# Fitting a nanobody to a bacterial helix-turn-helix regulator

Covering a greasy patch on a protein poses a problem of shape and hydration: a binder must displace water from the hydrocarbon without stranding the polar groups beside it. On this target, a bacterial helix-turn-helix transcriptional regulator, leucine, isoleucine and phenylalanine side chains lay among loops bearing amides and charges. The binder was a nanobody of 119 residues. All structures and effects on binding described here came from a prediction model, and none from laboratory measurement.

Target sequence: MKKEILIKFGNRMRKERIRLRLSQEKLATRAGVHRTYIGMIERAEKNITLENIQKICRALNLKIGDFFVDF

Starting nanobody: EVQLVESGGGLVQPGGSLRLSCAASGFTSDDYVDSWVRQAPGKGLEWVSYIIGTNGETNYADSVKGRFTISRDNSKNTLYLQMNSLRAEDTASYYCARLDFEPPIRKVWGQGTLVTVSS

Predicted starting complex, target first:
Amino acid sequence: MKKEILIKFGNRMRKERIRLRLSQEKLATRAGVHRTYIGMIERAEKNITLENIQKICRALNLKIGDFFVDF
Amino acid sequence: EVQLVESGGGLVQPGGSLRLSCAASGFTSDDYVDSWVRQAPGKGLEWVSYIIGTNGETNYADSVKGRFTISRDNSKNTLYLQMNSLRAEDTASYYCARLDFEPPIRKVWGQGTLVTVSS
Repeated sequence: MKKEILIKFGNRMRKERIRLRLSQEKLATRAGVHRTYIGMIERAEKNITLENIQKICRALNLKIGDFFVDF
Repeated sequence: EVQLVESGGGLVQPGGSLRLSCAASGFTSDDYVDSWVRQAPGKGLEWVSYIIGTNGETNYADSVKGRFTISRDNSKNTLYLQMNSLRAEDTASYYCARLDFEPPIRKVWGQGTLVTVSS
């Protein structure tokens, strides 16, 4: 069963990626992670580490704090 | 079992100061983001400040910059919010929260502590 917090993060990541017109592969390259990882996170299929969240947030120009009210 | 417990709320006059504390227990990792979130009467939640556990990076909402300071004492496992130059609009219930990245990722809330700023 998927955790609500992972679902919220994955949905926000997908929304911001699409707003920037990035494919999952291009976001993965920008963040320095494997392309399949982006897909799994957007689908809430994988736990995410703080290090990887920071990489993804930087690539999307987001701050982790933006999620505290929504989580 | 993990827990966050806030304290330090109360009644204070405009221009006054107050320090909120949030004692953390049961957590086993430095992989977290700690924050303060407030809710004014009849209003939605407002993010106030955060601190990243691994590197100490902080950030503040514009409404509190220069007046509020977030900090941690790792030896006491306690998060603080120093609130200076308090205003009536700072009246709210203040909650601490931890986004804990130790798998599985989770968000933990404290019970809240009431701050009332009134003459």

Residues are numbered sequentially along each chain, without an antibody numbering scheme. At the start, the nanobody's CDR1 loop lay against target Leu50, Ile64 and Phe68, and CDR2 met Gly65. CDR3 stretched from target Ile5 and Leu6 across Thr49, Leu50 and Ile53 to Phe68 and Phe71. Each mutant was made from the best design so far, called the template, and compared with it.

## Phenylalanine 101 to isoleucine

Changing phenylalanine 101 to isoleucine in CDR3 gave a predicted loss. The ring had rested against target Thr49, Leu50 and Ile53, whereas the mutant could not be placed reliably. Isoleucine is also hydrophobic, so the broad, flat shape of phenylalanine probably mattered. Phe101 stayed.

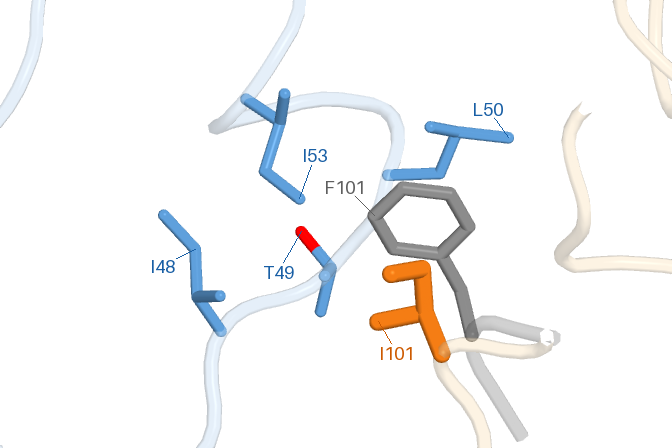
Phenylalanine 101 (gray, the old side chain) to isoleucine (orange, the new), with target Ile48, Thr49, Leu50 and Ile53 in blue. Dashes in these pictures mark polar contacts in a single prediction; the text goes by what most predictions agree on, which may be fewer bonds.

## Proline 104 to tryptophan

With proline 104 changed to tryptophan in CDR3, the modelled interface improved. Proline had only grazed target Lys3, while the indole reached Leu6 and Asn47. The backbones of binder Pro103 and Ile105 also gained hydrogen bonds to target Asn47. The larger ring plausibly covered exposed surface while settling the loop against that polar partner. This mutant became the template.

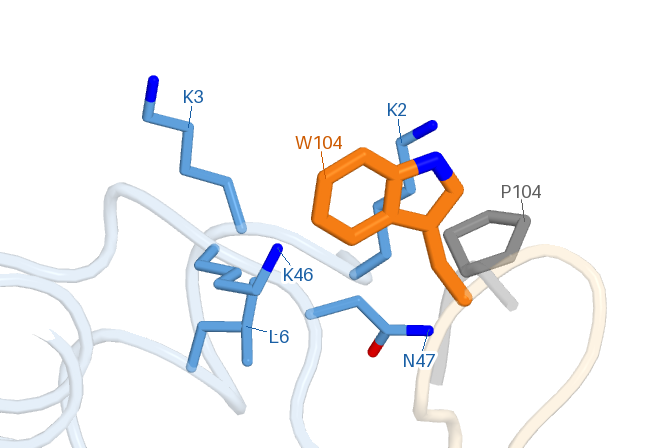
Proline 104 to tryptophan, with target Lys2, Lys3, Leu6, Lys46 and Asn47.

## Serine 35 to methionine

Mutating serine 35 to methionine, at the end of CDR1, brought a predicted gain. Serine had contacted target Phe68, yet methionine only brushed Phe68 and Gly65.

Other contacts shifted. Binder Trp47 reached target Val69, and binder Tyr50 gained contact with Lys63 and a hydrogen bond to the Ile64 backbone. Binder Val33, Leu45 and Asn59 lost touch with target Phe68, Val69 and Lys63, respectively. The longer side chain may have helped indirectly by reseating this face of the nanobody. Met35 joined Trp104 in the template.

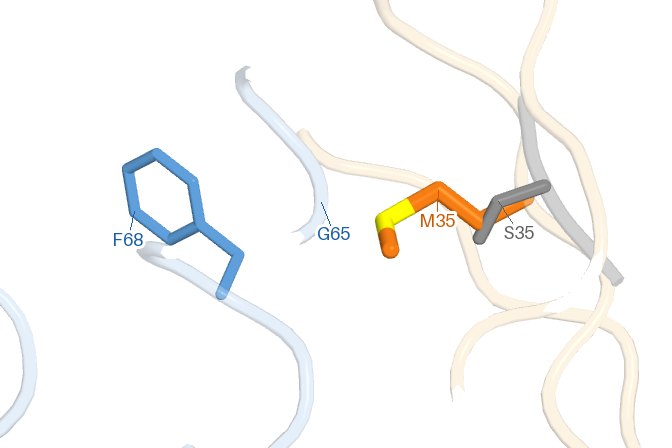
Serine 35 to methionine, beside target Gly65 and Phe68.

## Lysine 107 to leucine

The mutant carrying lysine 107 to leucine in CDR3 ranked about level with the template. Leucine kept the contact with target Phe71 but could not replace lysine's hydrogen bonds to the Phe68 and Phe71 backbone. Binder Leu45 regained target Val69, while binder Phe101 lost a backbone hydrogen bond to Asn47 and binder Ile105 left Ile48. The lysine's bonds appeared dispensable or compensated, but Lys107 was retained.

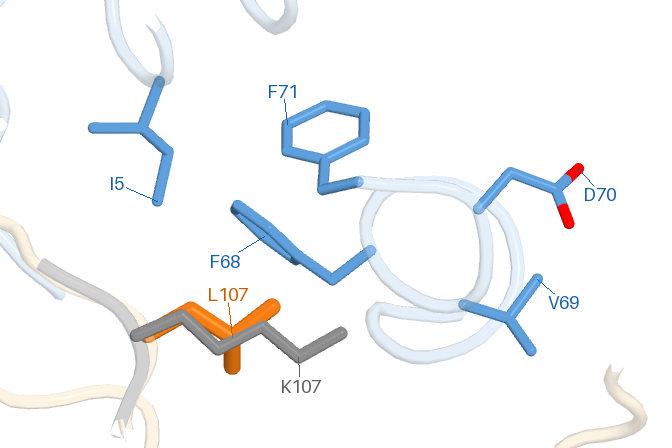
Lysine 107 to leucine, with target Ile5, Phe68, Val69, Asp70 and Phe71.

## Isoleucine 105 to leucine

Exchanging isoleucine 105 for leucine in CDR3 produced no clear predicted change. Leucine lost target Ile48 but still met Ile5, Leu6 and Phe68, and its backbone still bonded to Asn47. This patch seemed to accept either branching pattern. The template kept Ile105.

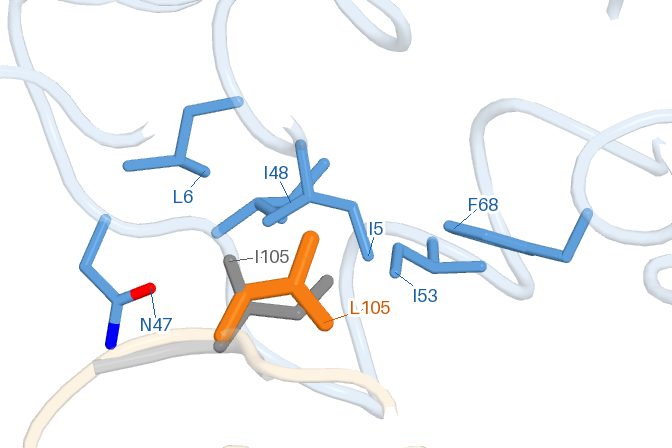
Isoleucine 105 to leucine, among target Ile5, Leu6, Asn47, Ile48, Ile53 and Phe68.

## Glutamate 57 to serine

The modelled interface held steady when glutamate 57 in CDR2 was mutated to serine. Glutamate had made only glancing contact with target Gln54, and serine found no lasting partner. The charge probably contributed little at this edge, and the mutation was not adopted.

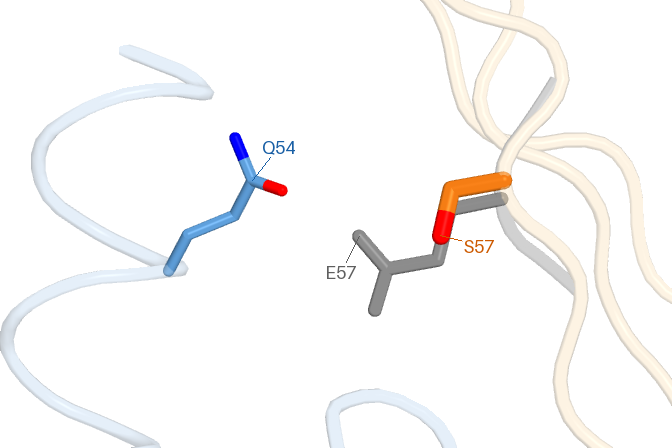
Glutamate 57 to serine, near target Gln54.

## Leucine 99 to threonine

The CDR3 mutant with leucine 99 changed to threonine ranked worse. Both residues contacted target Phe68, and binder Asn59 even regained Lys63, so the contacts alone did not explain the result. A shorter side chain bearing a hydroxyl may have covered the aromatic ring less well. Leu99 remained.

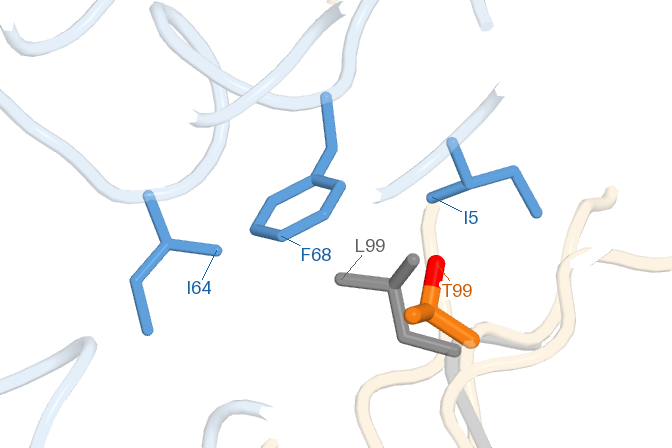
Leucine 99 to threonine, with target Ile5, Ile64 and Phe68.

## Glutamate 57 to leucine

Neither a predicted gain nor a loss followed from changing glutamate 57 to leucine. The faint contact with target Gln54 disappeared, although binder Ile52 now reached that residue. Like serine, leucine had no stable partner, suggesting that its hydrocarbon had little to bury against. The template was unchanged.

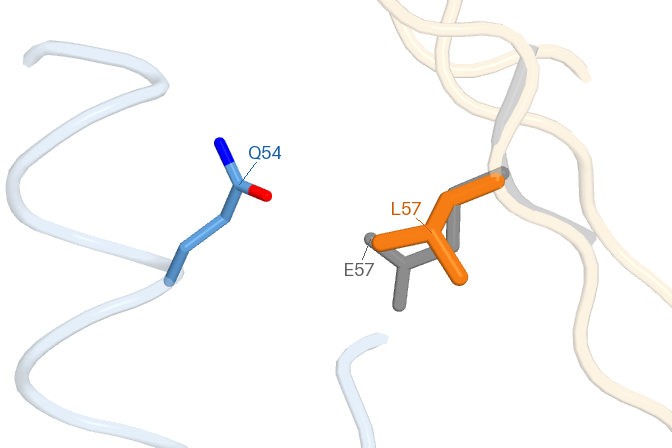
Glutamate 57 to leucine, near target Gln54.

## Tyrosine 32 to phenylalanine

Mutating tyrosine 32 to phenylalanine in CDR1 left the ranking essentially unchanged. Either ring merely skimmed target Leu50. The hydroxyl had made no hydrogen bond to the target, which probably explained why it was not missed. Tyr32 was kept.

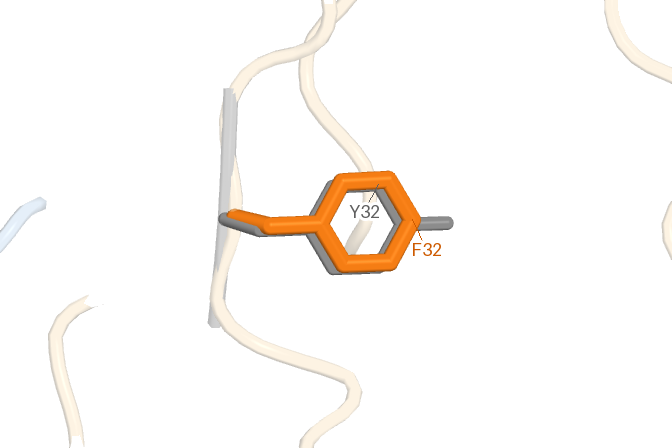
Tyrosine 32 to phenylalanine, with no target residue close enough to be drawn.

## Isoleucine 105 to valine

After isoleucine 105 was shortened to valine, the modelled interface was much as before. Valine gave up target Ile48 and Phe68 but preserved Ile5, Leu6 and the backbone hydrogen bond to Asn47. Binder Phe101 picked up target Ile48, and binder Asn59 reached Lys63, perhaps offsetting the smaller side chain. Ile105 stayed.

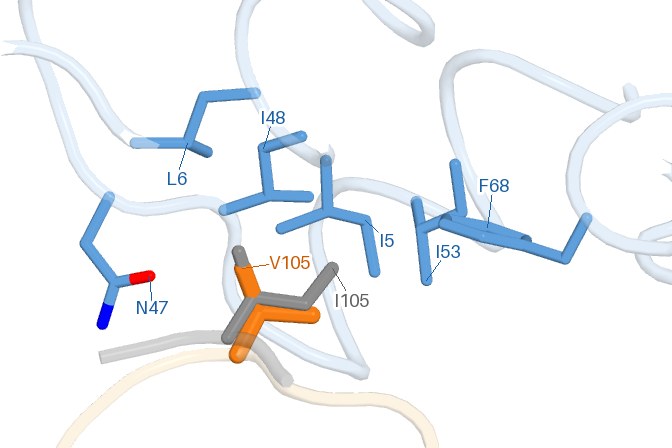
Isoleucine 105 to valine, among target Ile5, Leu6, Asn47, Ile48, Ile53 and Phe68.

## Tyrosine 32 to serine

The mutant with tyrosine 32 changed to serine ranked alongside the template. Serine had the same marginal contact with target Leu50, while binder Ile105 slipped away from Ile48. Even the ring thus appeared to add little to the interface. The mutation was set aside.

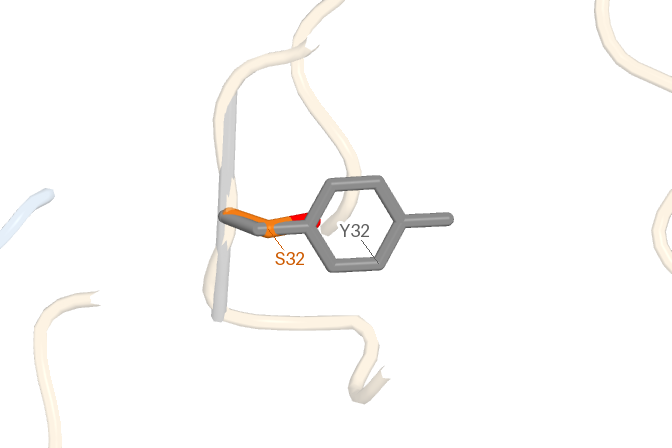
Tyrosine 32 to serine, with no target residue near enough to show.

## Tyrosine 32 to leucine

Replacing tyrosine 32 with leucine made no appreciable predicted difference. Target Leu50 was again only grazed, and binder Ile105 again lost Ile48. Aromatic, polar and aliphatic residues had behaved alike, as expected of a peripheral position. Tyr32 remained in the template.

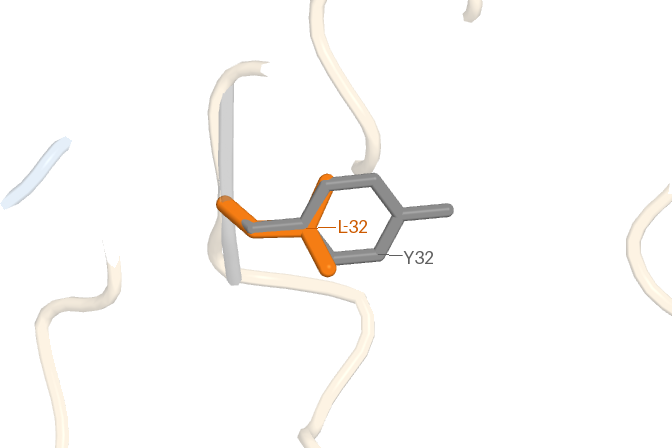
Tyrosine 32 to leucine, with no target residue within drawing range.

## Proline 103 to glycine

The CDR3 mutant with proline 103 changed to glycine ranked better. Glycine preserved the backbone hydrogen bond to target Asn47, while the one from binder Phe101 to Asn47 was lost. No new contact accounted for the result. Proline restricts backbone angles and glycine frees them, so the loop may have sat with less strain beside binder Trp104. Gly103 was carried forward with Met35 and Trp104.

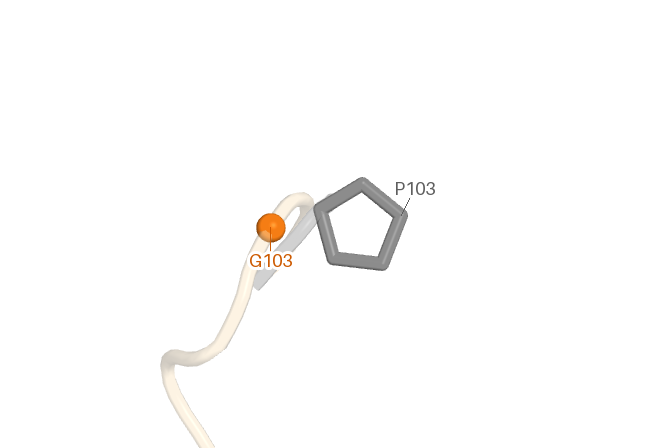
Proline 103 to glycine, with no target residue close enough to appear.

## Leucine 99 to phenylalanine

The modelled interface deteriorated sharply on changing leucine 99 to phenylalanine. The ring added target Ile5 and Phe71 to the existing Phe68 contact, and binder Asn59 reached Lys63. However, binder Trp104 lost target Lys3 and Lys46, and binder Lys107 lost its hydrogen bond to the Phe68 backbone.

The extra bulk probably displaced the rest of CDR3. Together with the threonine result, this suggested a space suited to a medium-sized hydrophobic residue. Leu99 was retained.

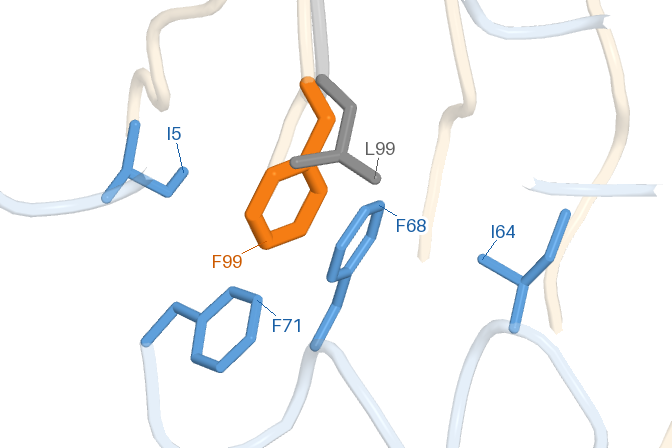
Leucine 99 to phenylalanine, with target Ile5, Ile64, Phe68 and Phe71.

## Tyrosine 50 to arginine

A large predicted loss came from mutating tyrosine 50 to arginine in CDR2. Tyrosine had lain along target Lys63, Ile64 and Gly65 and hydrogen-bonded to the Ile64 backbone. With arginine, no dependable binding arrangement emerged. A flexible cation was probably a poor substitute for a flat ring, especially beside the positive charge of target Lys63. Tyr50 stayed.

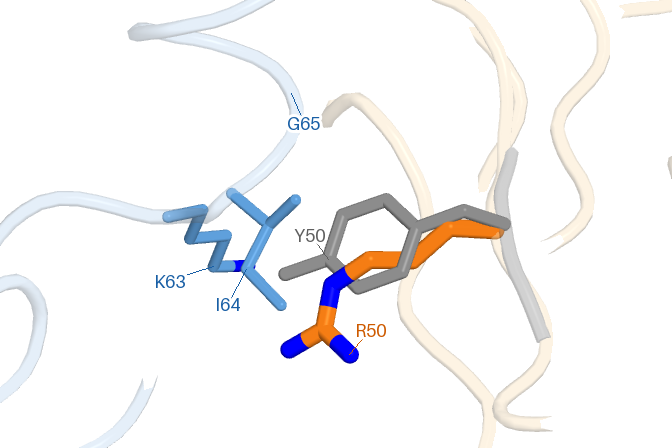
Tyrosine 50 to arginine, with the mutant overlaid on the template's pose beside target Lys63, Ile64 and Gly65.

## Valine 33 to tryptophan

Changing valine 33 to tryptophan in CDR1 made the design rank far worse. Tryptophan met the same target residues, Leu50 and Ile64, but binder Tyr50 lost Lys63, Gly65 and its hydrogen bond to the Ile64 backbone. Binder Val37 gained target Val69, and binder Glu57 formed a hydrogen bond to Gln54 and a salt bridge with Arg58. These additions did not compensate, and the indole seemed to have crowded Tyr50 out of position. Val33 was kept.

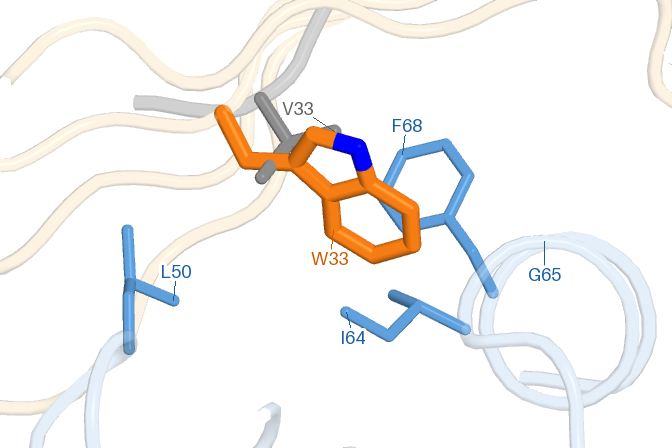
Valine 33 to tryptophan, with target Leu50, Ile64, Gly65 and Phe68.

## Isoleucine 105 to leucine, with glycine 103

On the template containing Gly103, isoleucine 105 to leucine again ranked about the same. Both residues contacted target Ile5, Leu6 and Phe68 and made the backbone hydrogen bond to Asn47. The tolerance apparently survived the change to the loop, and Ile105 remained.

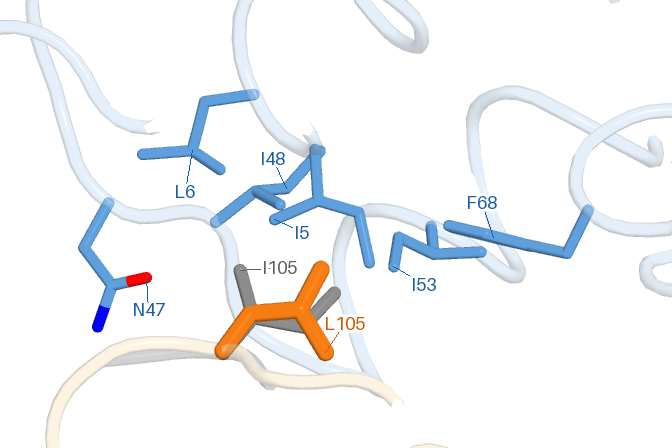
Isoleucine 105 to leucine, with target Ile5, Leu6, Asn47, Ile48, Ile53 and Phe68.

## Aspartate 31 to asparagine

Mutating aspartate 31 to asparagine in CDR1 had no evident effect on the modelled interface. Each side chain just brushed target Leu50, so the charge probably had no interaction to strengthen or spoil. The template kept Asp31.

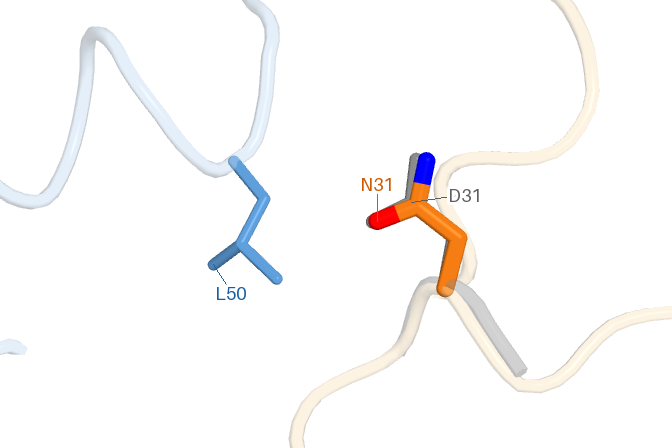
Aspartate 31 to asparagine, near target Leu50.

## The resulting design

The best design combined serine 35 to methionine, proline 103 to glycine and proline 104 to tryptophan. It ranked far better than the start, although its interface was predicted with only moderate confidence.

Final nanobody: EVQLVESGGGLVQPGGSLRLSCAASGFTSDDYVDMWVRQAPGKGLEWVSYIIGTNGETNYADSVKGRFTISRDNSKNTLYLQMNSLRAEDTASYYCARLDFEGWIRKVWGQGTLVTVSS

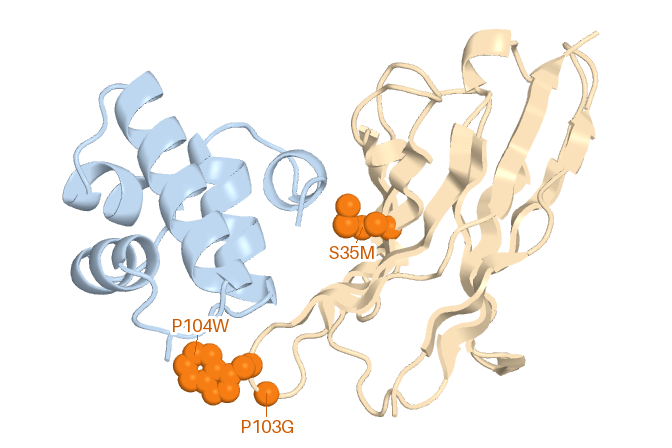
The whole final complex, with the target pale blue, the binder pale orange and the side chains that differ from the start as orange spheres.

## What the predictions favored

The predictions favored closely fitted hydrophobic side chains at the center. Binder Phe101 supplied a ring over target Thr49, Leu50 and Ile53, and compact Val33 met Leu50 and Ile64. Medium-sized Leu99 and flexible Met35 both lay against target Phe68 in the final model.

On one flank, the favored features were binder Tyr50 along target Lys63 to Gly65, with its backbone-directed hydrogen bond. Nearby, framework Trp47, which was never varied, contacted target Lys63, Gly65 and Val69 and bonded to Asp66. On the other flank, the preference was for a large ring at binder position 104, covering target Lys3, Leu6, Lys46 and Asn47, with glycine at 103. The backbones of binder residues 103 and 105 engaged target Asn47.

Binder position 105 accepted isoleucine, leucine or valine against target Ile5 and Leu6, and position 107 accepted lysine or leuc­ine beside Phe71. Peripheral binder positions 31, 32 and 57 offered no predicted gain from the residues tried. The predictions argued against bulky rings at binder positions 33 and 99, a small polar residue at 99, arginine at 50 and loss of the ring at 101. Added bulk was favored where there seemed to be room, and disfavored where it disrupted neighboring contacts.